Mutating a nanobody against a YokE-like PH domain protein

A glutamine on one helix of the target lies at the heart of this site, where two loops of the starting nanobody reach it with backbone hydrogen bonds. The target is a YokE-like PH domain-containing protein from a Candidatus Bathyarchaeota archaeon.

Target sequence: MEENEMKETLQEIYIIAKDKNLKIRFFFKGVRYILCINGLIRARDKNFNIVPWSLAFGSKTPYSVLQTISIEKIEVENKDGDIMIFEKLDELISWLKKIRYEK

Starting nanobody: QVQLVESGGGLVQPGGSLRLSCAASGIIFRVALMGWYRQAPGKQRELVARSINGYPTEYADSVKGRFTISRDNDKSTVYLQMNSLKPEDTAVYYCNILALGPGGFELEDSWGQGTQVTVSS

The two are predicted to dock like this:
């Protein structure tokens, strides 16, 4: 996915997550840190403790992290605490577009 | 740095039309959440129309069928076409854009300065 397309994709994900009050967690293959979207983007460890972004992902932007590090799974938690799991970014995007038509 | 430039307000007779424009810079425009809000004297600011590319447009019930939000991605401009204007549409209209800030870590709201729309005979 090209850099500009990834930037638009992340913005779309983030806007829908804010609108639907969703928390999103990206787990990566071979990486012990998690990219989390909850009001803003932060890095967390596997116990969900906030860690400095530079410790987790160095100088990478959130766009570069999603573009260059293989996703293991994606968790989406709604306002009621229900968790859905996706394996790929395309699956998450398709689902987010689907729920925009629901109340 | 996000900048919003609003235009198109004015005085119009009942039944008339106006087109508001909001030109934006410094954001990822194509998938930004864009909207128009209005505030009449003594009232709270209320949503008029809100749009994100590829998603259903939201309209306040009081303007459905009369107002249309649209965008021109090449000009980074969002529009509000207001037809069949009524005295109760009199308000200051504000452009709002929600987009990722620089670096990509958080969403930022940006607001225009407002443009007056007055509907009176």
């Amino acid at each position: 996915m090209e850099e500009n397309e990834m930037k638009e994709t992340l913005q779309e994900i983030y806007i829908i997550a804010k609108d639907k009050n969703l928390k999103i967690r990206f787990f990566f293959k071979g990486v012990r840190y998690i990219l989390c979207i909850n009001g803003l983007i932060r890095a967390r460890d596997k116990n969900f403790n906030i860690v400095p972004w530079s410790l987790a992902f160095g100088s990478k932007t959130p766009y570069s992290v999603l573009q260059t590090i293989s996703i293991e799974k994606i968790e989406v938690e709604n306002k009621d605490g229900d968790i859905m799991i996706f394996e790929k970014l395309d699956e998450l995007i398709s689902w987010l577009k689907k729920i925009r038509y629901e109340k | 740095q996000v900048q919003l430039v609003e235009s198109g307000g004015g005085l119009v007779q009942p039944g008339g039309s106006l087109r508001l424009s909001c030109a934006a810079s410094g954001i990822i425009f194509r998938v930004a959440l864009m909207g128009w809000y209005r505030q009449a004297p003594g009232k709270q600011r209320e949503l008029v129309a809100r749009s994100i590319n590829g998603y259903p447009t939201e309209y306040a019930d009081s303007v459905k069928g009369r107002f249309t939000i649209s965008r021109d991605n090449d000009k980074s401009t969002v529009y509000l076409q207001m037809n069949s204007l009524k005295p109760e549409d009199t308000a200051v209209y504000y452009c709002n854009i929600l987009a990722l800030g620089p670096g990509g870590f958080e969403l930022e709201d940006s607001w225009g300065q407002g443009t007056q729309v007055t509907v009176s005979s």

Numbering runs sequentially along each chain, not by an antibody scheme. All structures and outcomes here are computed, and none has been confirmed by experiment. Each mutant is compared with the parent sequence, meaning the best design so far. Mutations are always in the nanobody.

Q: In CDR3, Leu98 rests against target Lys18, while Leu100 contacts target Leu10, Gln11, Tyr14 and Tyr63 and makes a backbone hydrogen bond to Gln11. What do L98F and L100I do together?

A: The mutant ranks far lower and is dropped. It has no reliable modelled placement, so neither added bulk nor altered branching can be singled out.

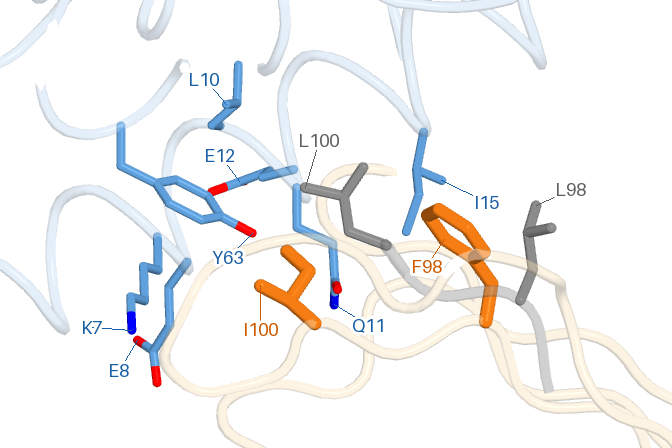
L98F and L100I are laid onto the parent's pose near target Leu10, Gln11 and Ile15, with old side chains gray, new ones orange and target residues blue. The close-ups each come from a single predicted structure, whose polar contacts are dashed; the text follows the consensus of the predictions, so the two can differ.

Q: Arg30 in CDR1 forms a salt bridge with target Glu8. Tyr55 in CDR2 hydrogen-bonds to target Glu12 and touches Ile16, Lys97 and Arg100. How does R30H with Y55I fare?

A: Predicted binding is much weaker, and the parent stays. The pose is uncertain; losing a charge and a hydroxyl at once may be too costly.

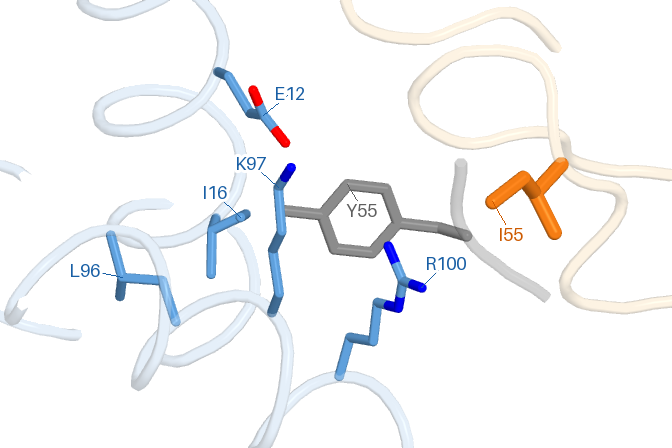
Y55I is laid onto the parent's pose near target Glu12, Ile16, Lys97 and Arg100.

Q: Gly104 in CDR3 only grazes target Leu10, Ile41, Pro62 and Tyr63. What follows from G104Y?

A: It is predicted to boost binding and is carried forward. The tyrosine lies against target Lys7, Thr61, Pro62 and Tyr63, probably covering surface that glycine leaves bare. Elsewhere, nanobody Gly54 gains a backbone hydrogen bond to target Tyr101, and nanobody Arg50 loses its salt bridge to target Asp19.

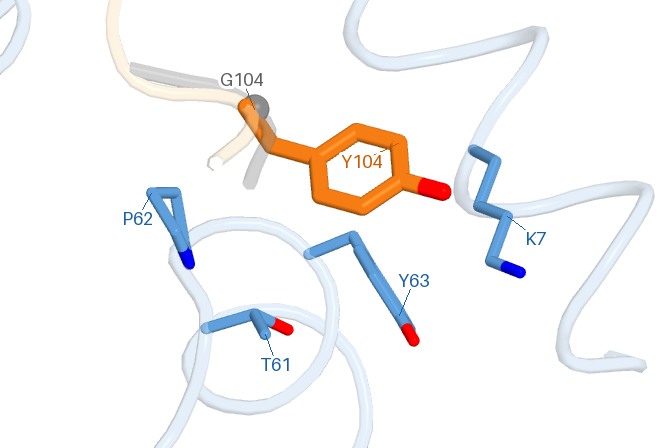
G104Y is shown with target Lys7, Thr61, Pro62 and Tyr63.

Q: In this parent's CDR2, Tyr55 touches target Arg100 and Pro56 touches target Tyr101. What about Y55H with P56I?

A: The ranking is essentially unchanged, so neither is kept. His55 meets target Tyr101, and Ile56 reaches both Arg100 and Tyr101. Nanobody Val31 and Gly54 lose backbone hydrogen bonds, which new contacts may offset.

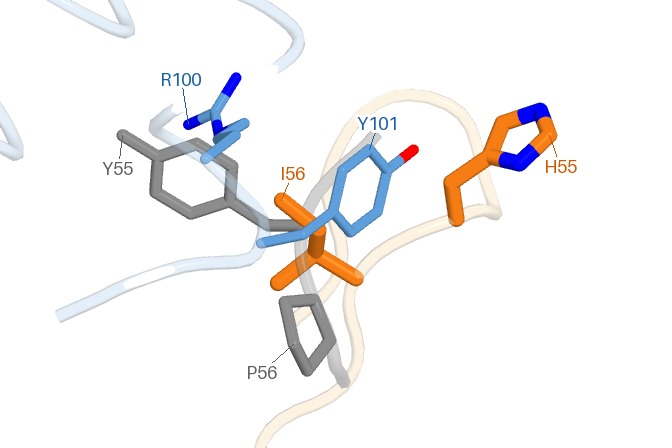
Y55H and P56I appear beside target Arg100 and Tyr101, with the parent laid onto the mutant's pose.

Q: Val31 in CDR1 contacts target Glu8 and Gln11, bonding to the latter through its backbone. Phe105 in CDR3 touches target Ile41, Trp53 and Pro62, with backbone hydrogen bonds to Tyr14 and Ile41. What do V31I and F105N do?

A: Predicted binding stays about level, and the parent is retained. Ile31 keeps the Gln11 bond and touches target Glu12. Asn105 keeps only the backbone pairing with Ile41, while the Arg50 salt bridge returns. The ring may be dispensable, or gains elsewhere may mask its loss.

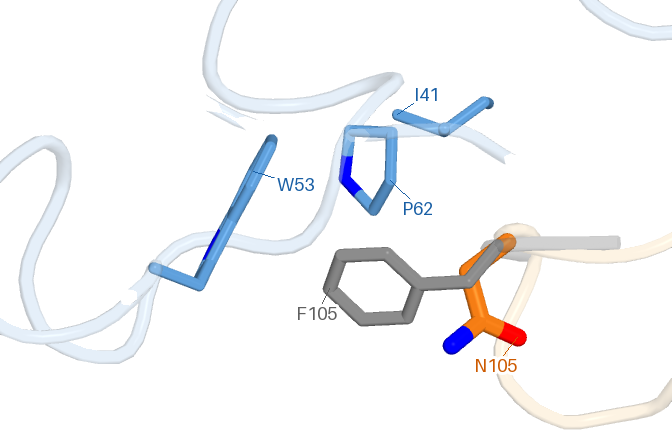
F105N is shown with target Ile41, Trp53 and Pro62.

Q: Ile28 in CDR1 leans on target Lys7, Glu8 and Gln11, with a backbone hydrogen bond to Gln11. What is the effect of I28T?

A: This mutant ranks lower and is set aside. Threonine preserves the bond but otherwise touches only Glu8. Smaller and more polar, it probably covers less of these side chains' nonpolar stems.

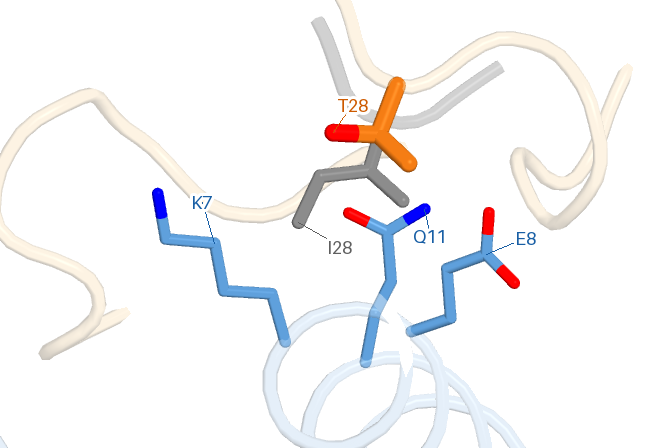
I28T is shown with target Lys7, Glu8 and Gln11.

Q: Ile52 in CDR2 sits against target Ile15. How does I52M compare?

A: It is predicted to stabilize the complex and joins the parent sequence. Methionine contacts target Glu12 as well as Ile15, suggesting that a longer, flexible chain follows the helix surface better.

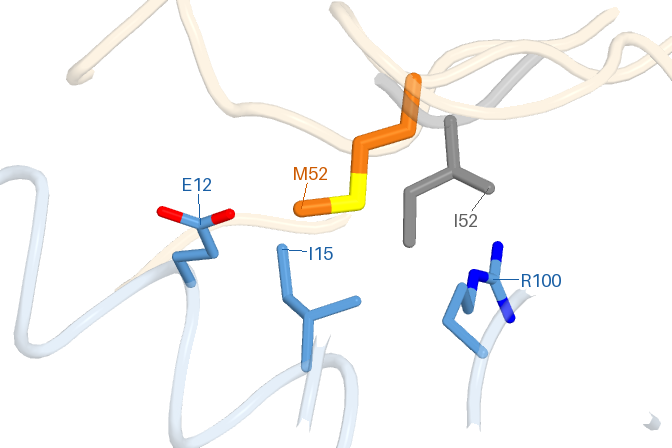
I52M is shown with target Glu12, Ile15 and Arg100.

Q: Nanobody Arg30 still forms its salt bridge with target Glu8. What does R30H do alone?

A: Predicted binding is weaker, so arginine stays. Histidine hardly reaches Glu8; being shorter and mostly neutral, it is probably a poor partner for that carboxylate.

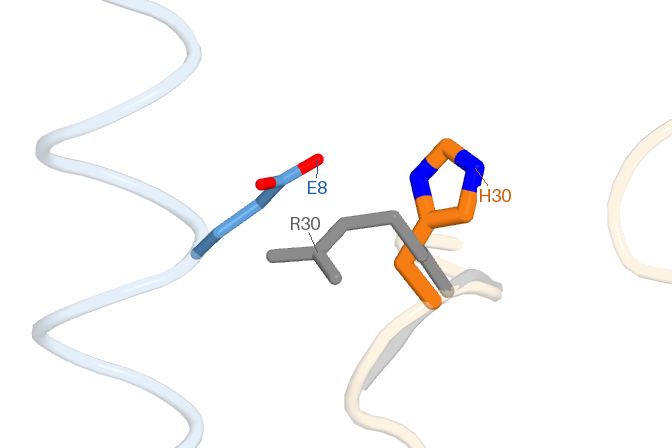
R30H is shown with target Glu8.

Q: With Met52 in place, nanobody Ile28 has the same contacts with target Lys7, Glu8 and Gln11. What does I28T do in this setting?

A: The mutant ranks far lower and is discarded. Thr28 holds no lasting contact with the target, even through its backbone. Isoleucine's nonpolar bulk may help seat CDR1.

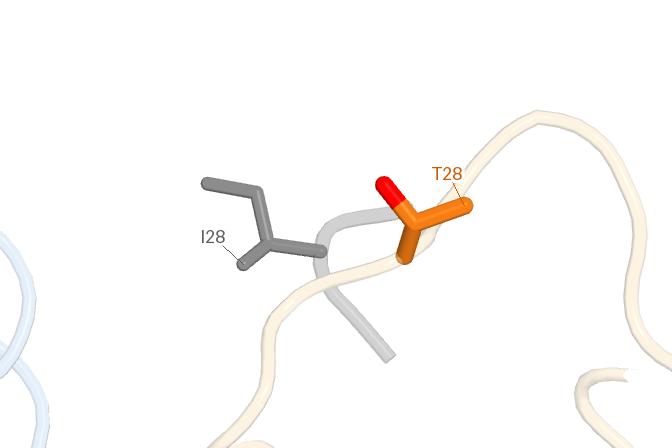
I28T is shown with the parent laid onto the mutant's pose.

Q: Nanobody Tyr55 now hydrogen-bonds to target Glu12 and contacts Ile16, Lys97 and Arg100. How does Y55K fare?

A: It makes little predicted difference and is not adopted. Lys55 touches target Tyr101 instead. Nanobody Asn53 takes over bonding to Glu12, and Met52 gains a backbone hydrogen bond to Tyr101, so CDR2 seems able to rearrange and compensate.

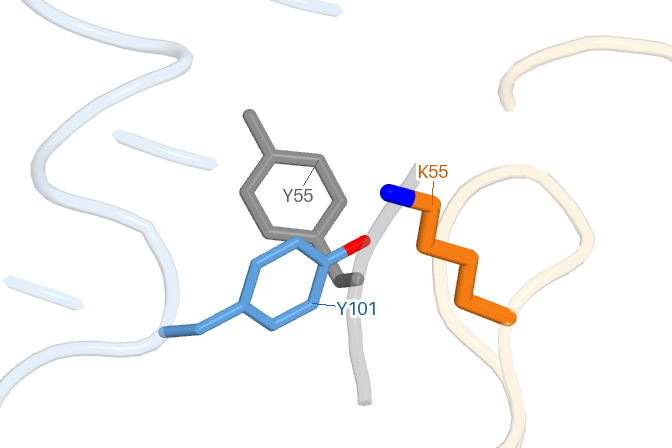
Y55K appears beside target Tyr101, with the parent laid onto the mutant's pose.

Q: Leu107 in CDR3 nestles among target Tyr14, Ile15 and Lys18. What comes of L107F?

A: It is predicted to diminish binding sharply, and leucine remains. Phenylalanine touches the same residues and adds a backbone hydrogen bond to Tyr14, so the contacts do not explain the drop.

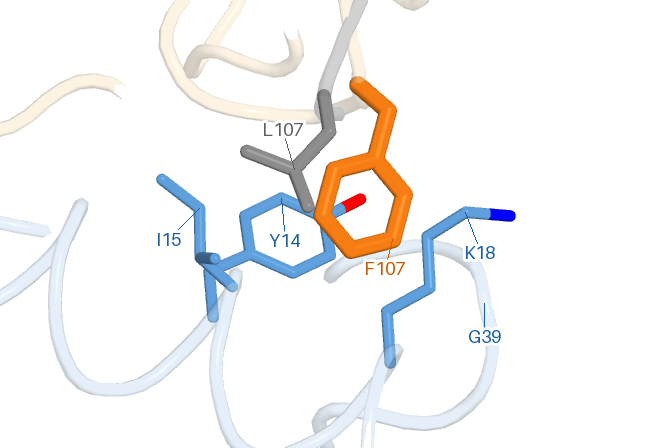
L107F is shown with target Tyr14, Ile15, Lys18 and Gly39.

Q: Nanobody Val31 touches target Glu8 and Gln11 and has a backbone hydrogen bond to Gln11. What about V31P?

A: The mutant ranks lower and is not kept. Proline contacts target Glu8, Gln11 and Glu12, but the bond disappears. Its lack of an amide hydrogen and its rigid ring may both contribute.

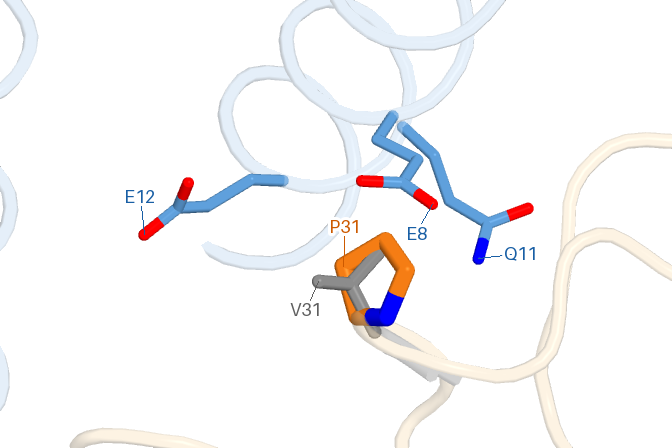
V31P is shown with target Glu8, Gln11 and Glu12.

Q: Ala99 in CDR3 just brushes target Gln11. What does A99P do?

A: It is predicted to destabilize the complex greatly, leaving the parent in place. No dependable pose emerges. Proline may distort the backbone that positions the neighboring leucines.

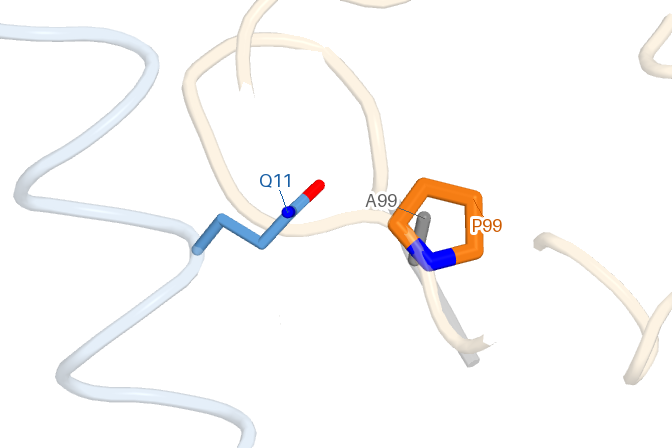
A99P is laid onto the parent's pose beside target Gln11.

Q: Nanobody Leu100 contacts target Leu10, Gln11 and Tyr14 and bonds to Gln11, while Leu107 meets target Tyr14, Ile15 and Lys18. How does L100Y with L107I compare?

A: Predicted binding is far weaker, and both are dropped. The mutant cannot be placed with confidence. Tyrosine may crowd the helix, or isoleucine may fit poorly; the pair cannot be separated.

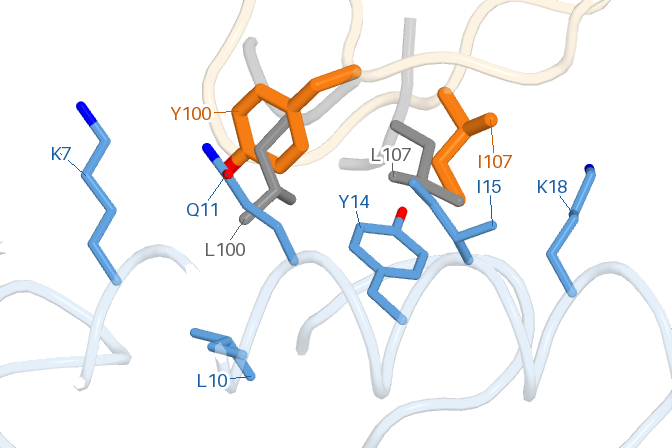
L100Y and L107I are shown with target Leu10, Gln11, Tyr14, Ile15 and Lys18.

Q: Nanobody Leu100 has those same contacts, and Asp109 in CDR3 has no persistent contact with the target. What do L100I and D109S do together?

A: The mutant ranks higher and becomes the parent sequence. Ile100 reproduces leucine's contacts and Ser109 stays clear of the target. Nanobody Met52 gains contact with target Ile16, while Tyr104 loses a hydrogen bond to target Lys7. These shifts do not clearly explain the gain, and neither mutation can claim it alone. Isoleucine's acceptance here does suggest that L98F drives the loss in the first mutant.

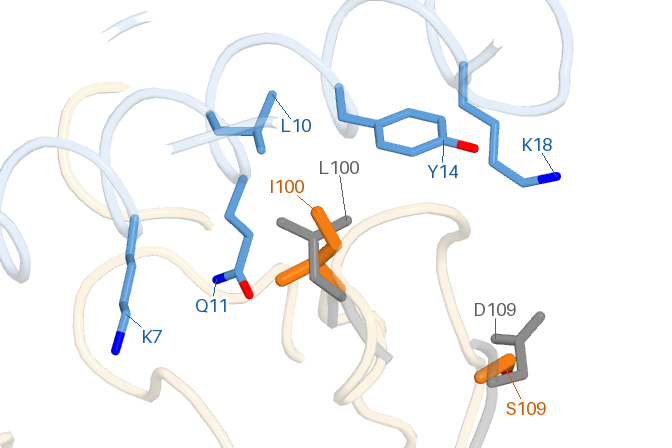
L100I and D109S are shown with target Lys7, Leu10, Gln11, Tyr14 and Lys18.

Q: Nanobody Ile28 touches target Lys7, Glu8 and Gln11 and bonds to Gln11, and Tyr104 lies against target Lys7, Pro62 and Tyr63. What follows from I28T with Y104E?

A: The pair is predicted to diminish binding severely and is not carried forward. Thr28 drifts out of regular contact, and Glu104 only skims Lys7. Glutamate probably replaces the ring poorly, but I28T is costly alone, so the share of Y104E is unknown.

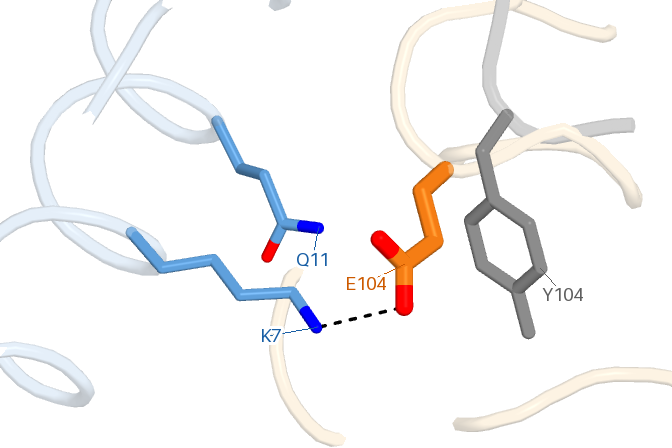
Y104E appears near target Lys7 and Gln11, with the parent laid onto the mutant's pose.

The best design carries I52M, L100I, G104Y and D109S. It ranks far higher than the starting nanobody, and its interface is modelled with confidence.

Final sequence: QVQLVESGGGLVQPGGSLRLSCAASGIIFRVALMGWYRQAPGKQRELVARSMNGYPTEYADSVKGRFTISRDNDKSTVYLQMNSLKPEDTAVYYCNILAIGPGYFELESSWGQGTQVTVSS

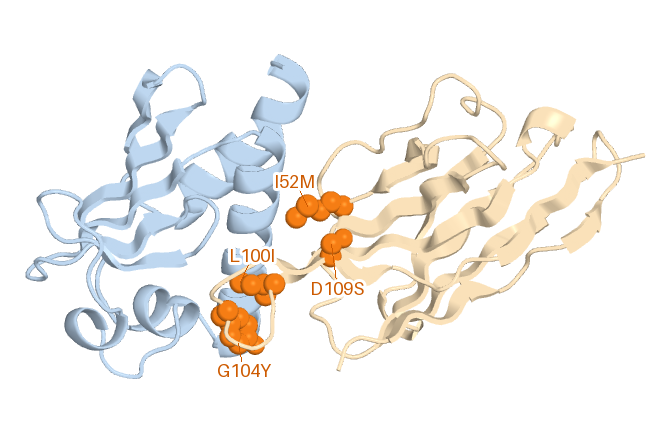
The final complex has the target in pale blue and the nanobody in pale orange, with side chains that differ from the start as orange spheres.

The predictions favor a nanobody that grips the target helix from Lys7 to Lys18, with backbone hydrogen bonds to Gln11 from positions 28, 31 and 100. They favor isoleucine at 28, arginine at 30 opposite target Glu8, methionine at 52 over target Glu12 and Ile15, and tyrosine at 104 against target Pro62 and Tyr63. Aliphatic side chains suit the CDR3 contacts with the helix: leucine at 98 and 107, and isoleucine at 100, here paired with serine at 109. Positions 55, 56 and 105 appear more forgiving.

The predictions argue against threonine at 28, histidine at 30, proline at 31 or 99, and phenylalanine at 107. Aromatic rings at 98 or 100 and glutamate at 104 also look unfavorable, though each is seen only alongside another mutation.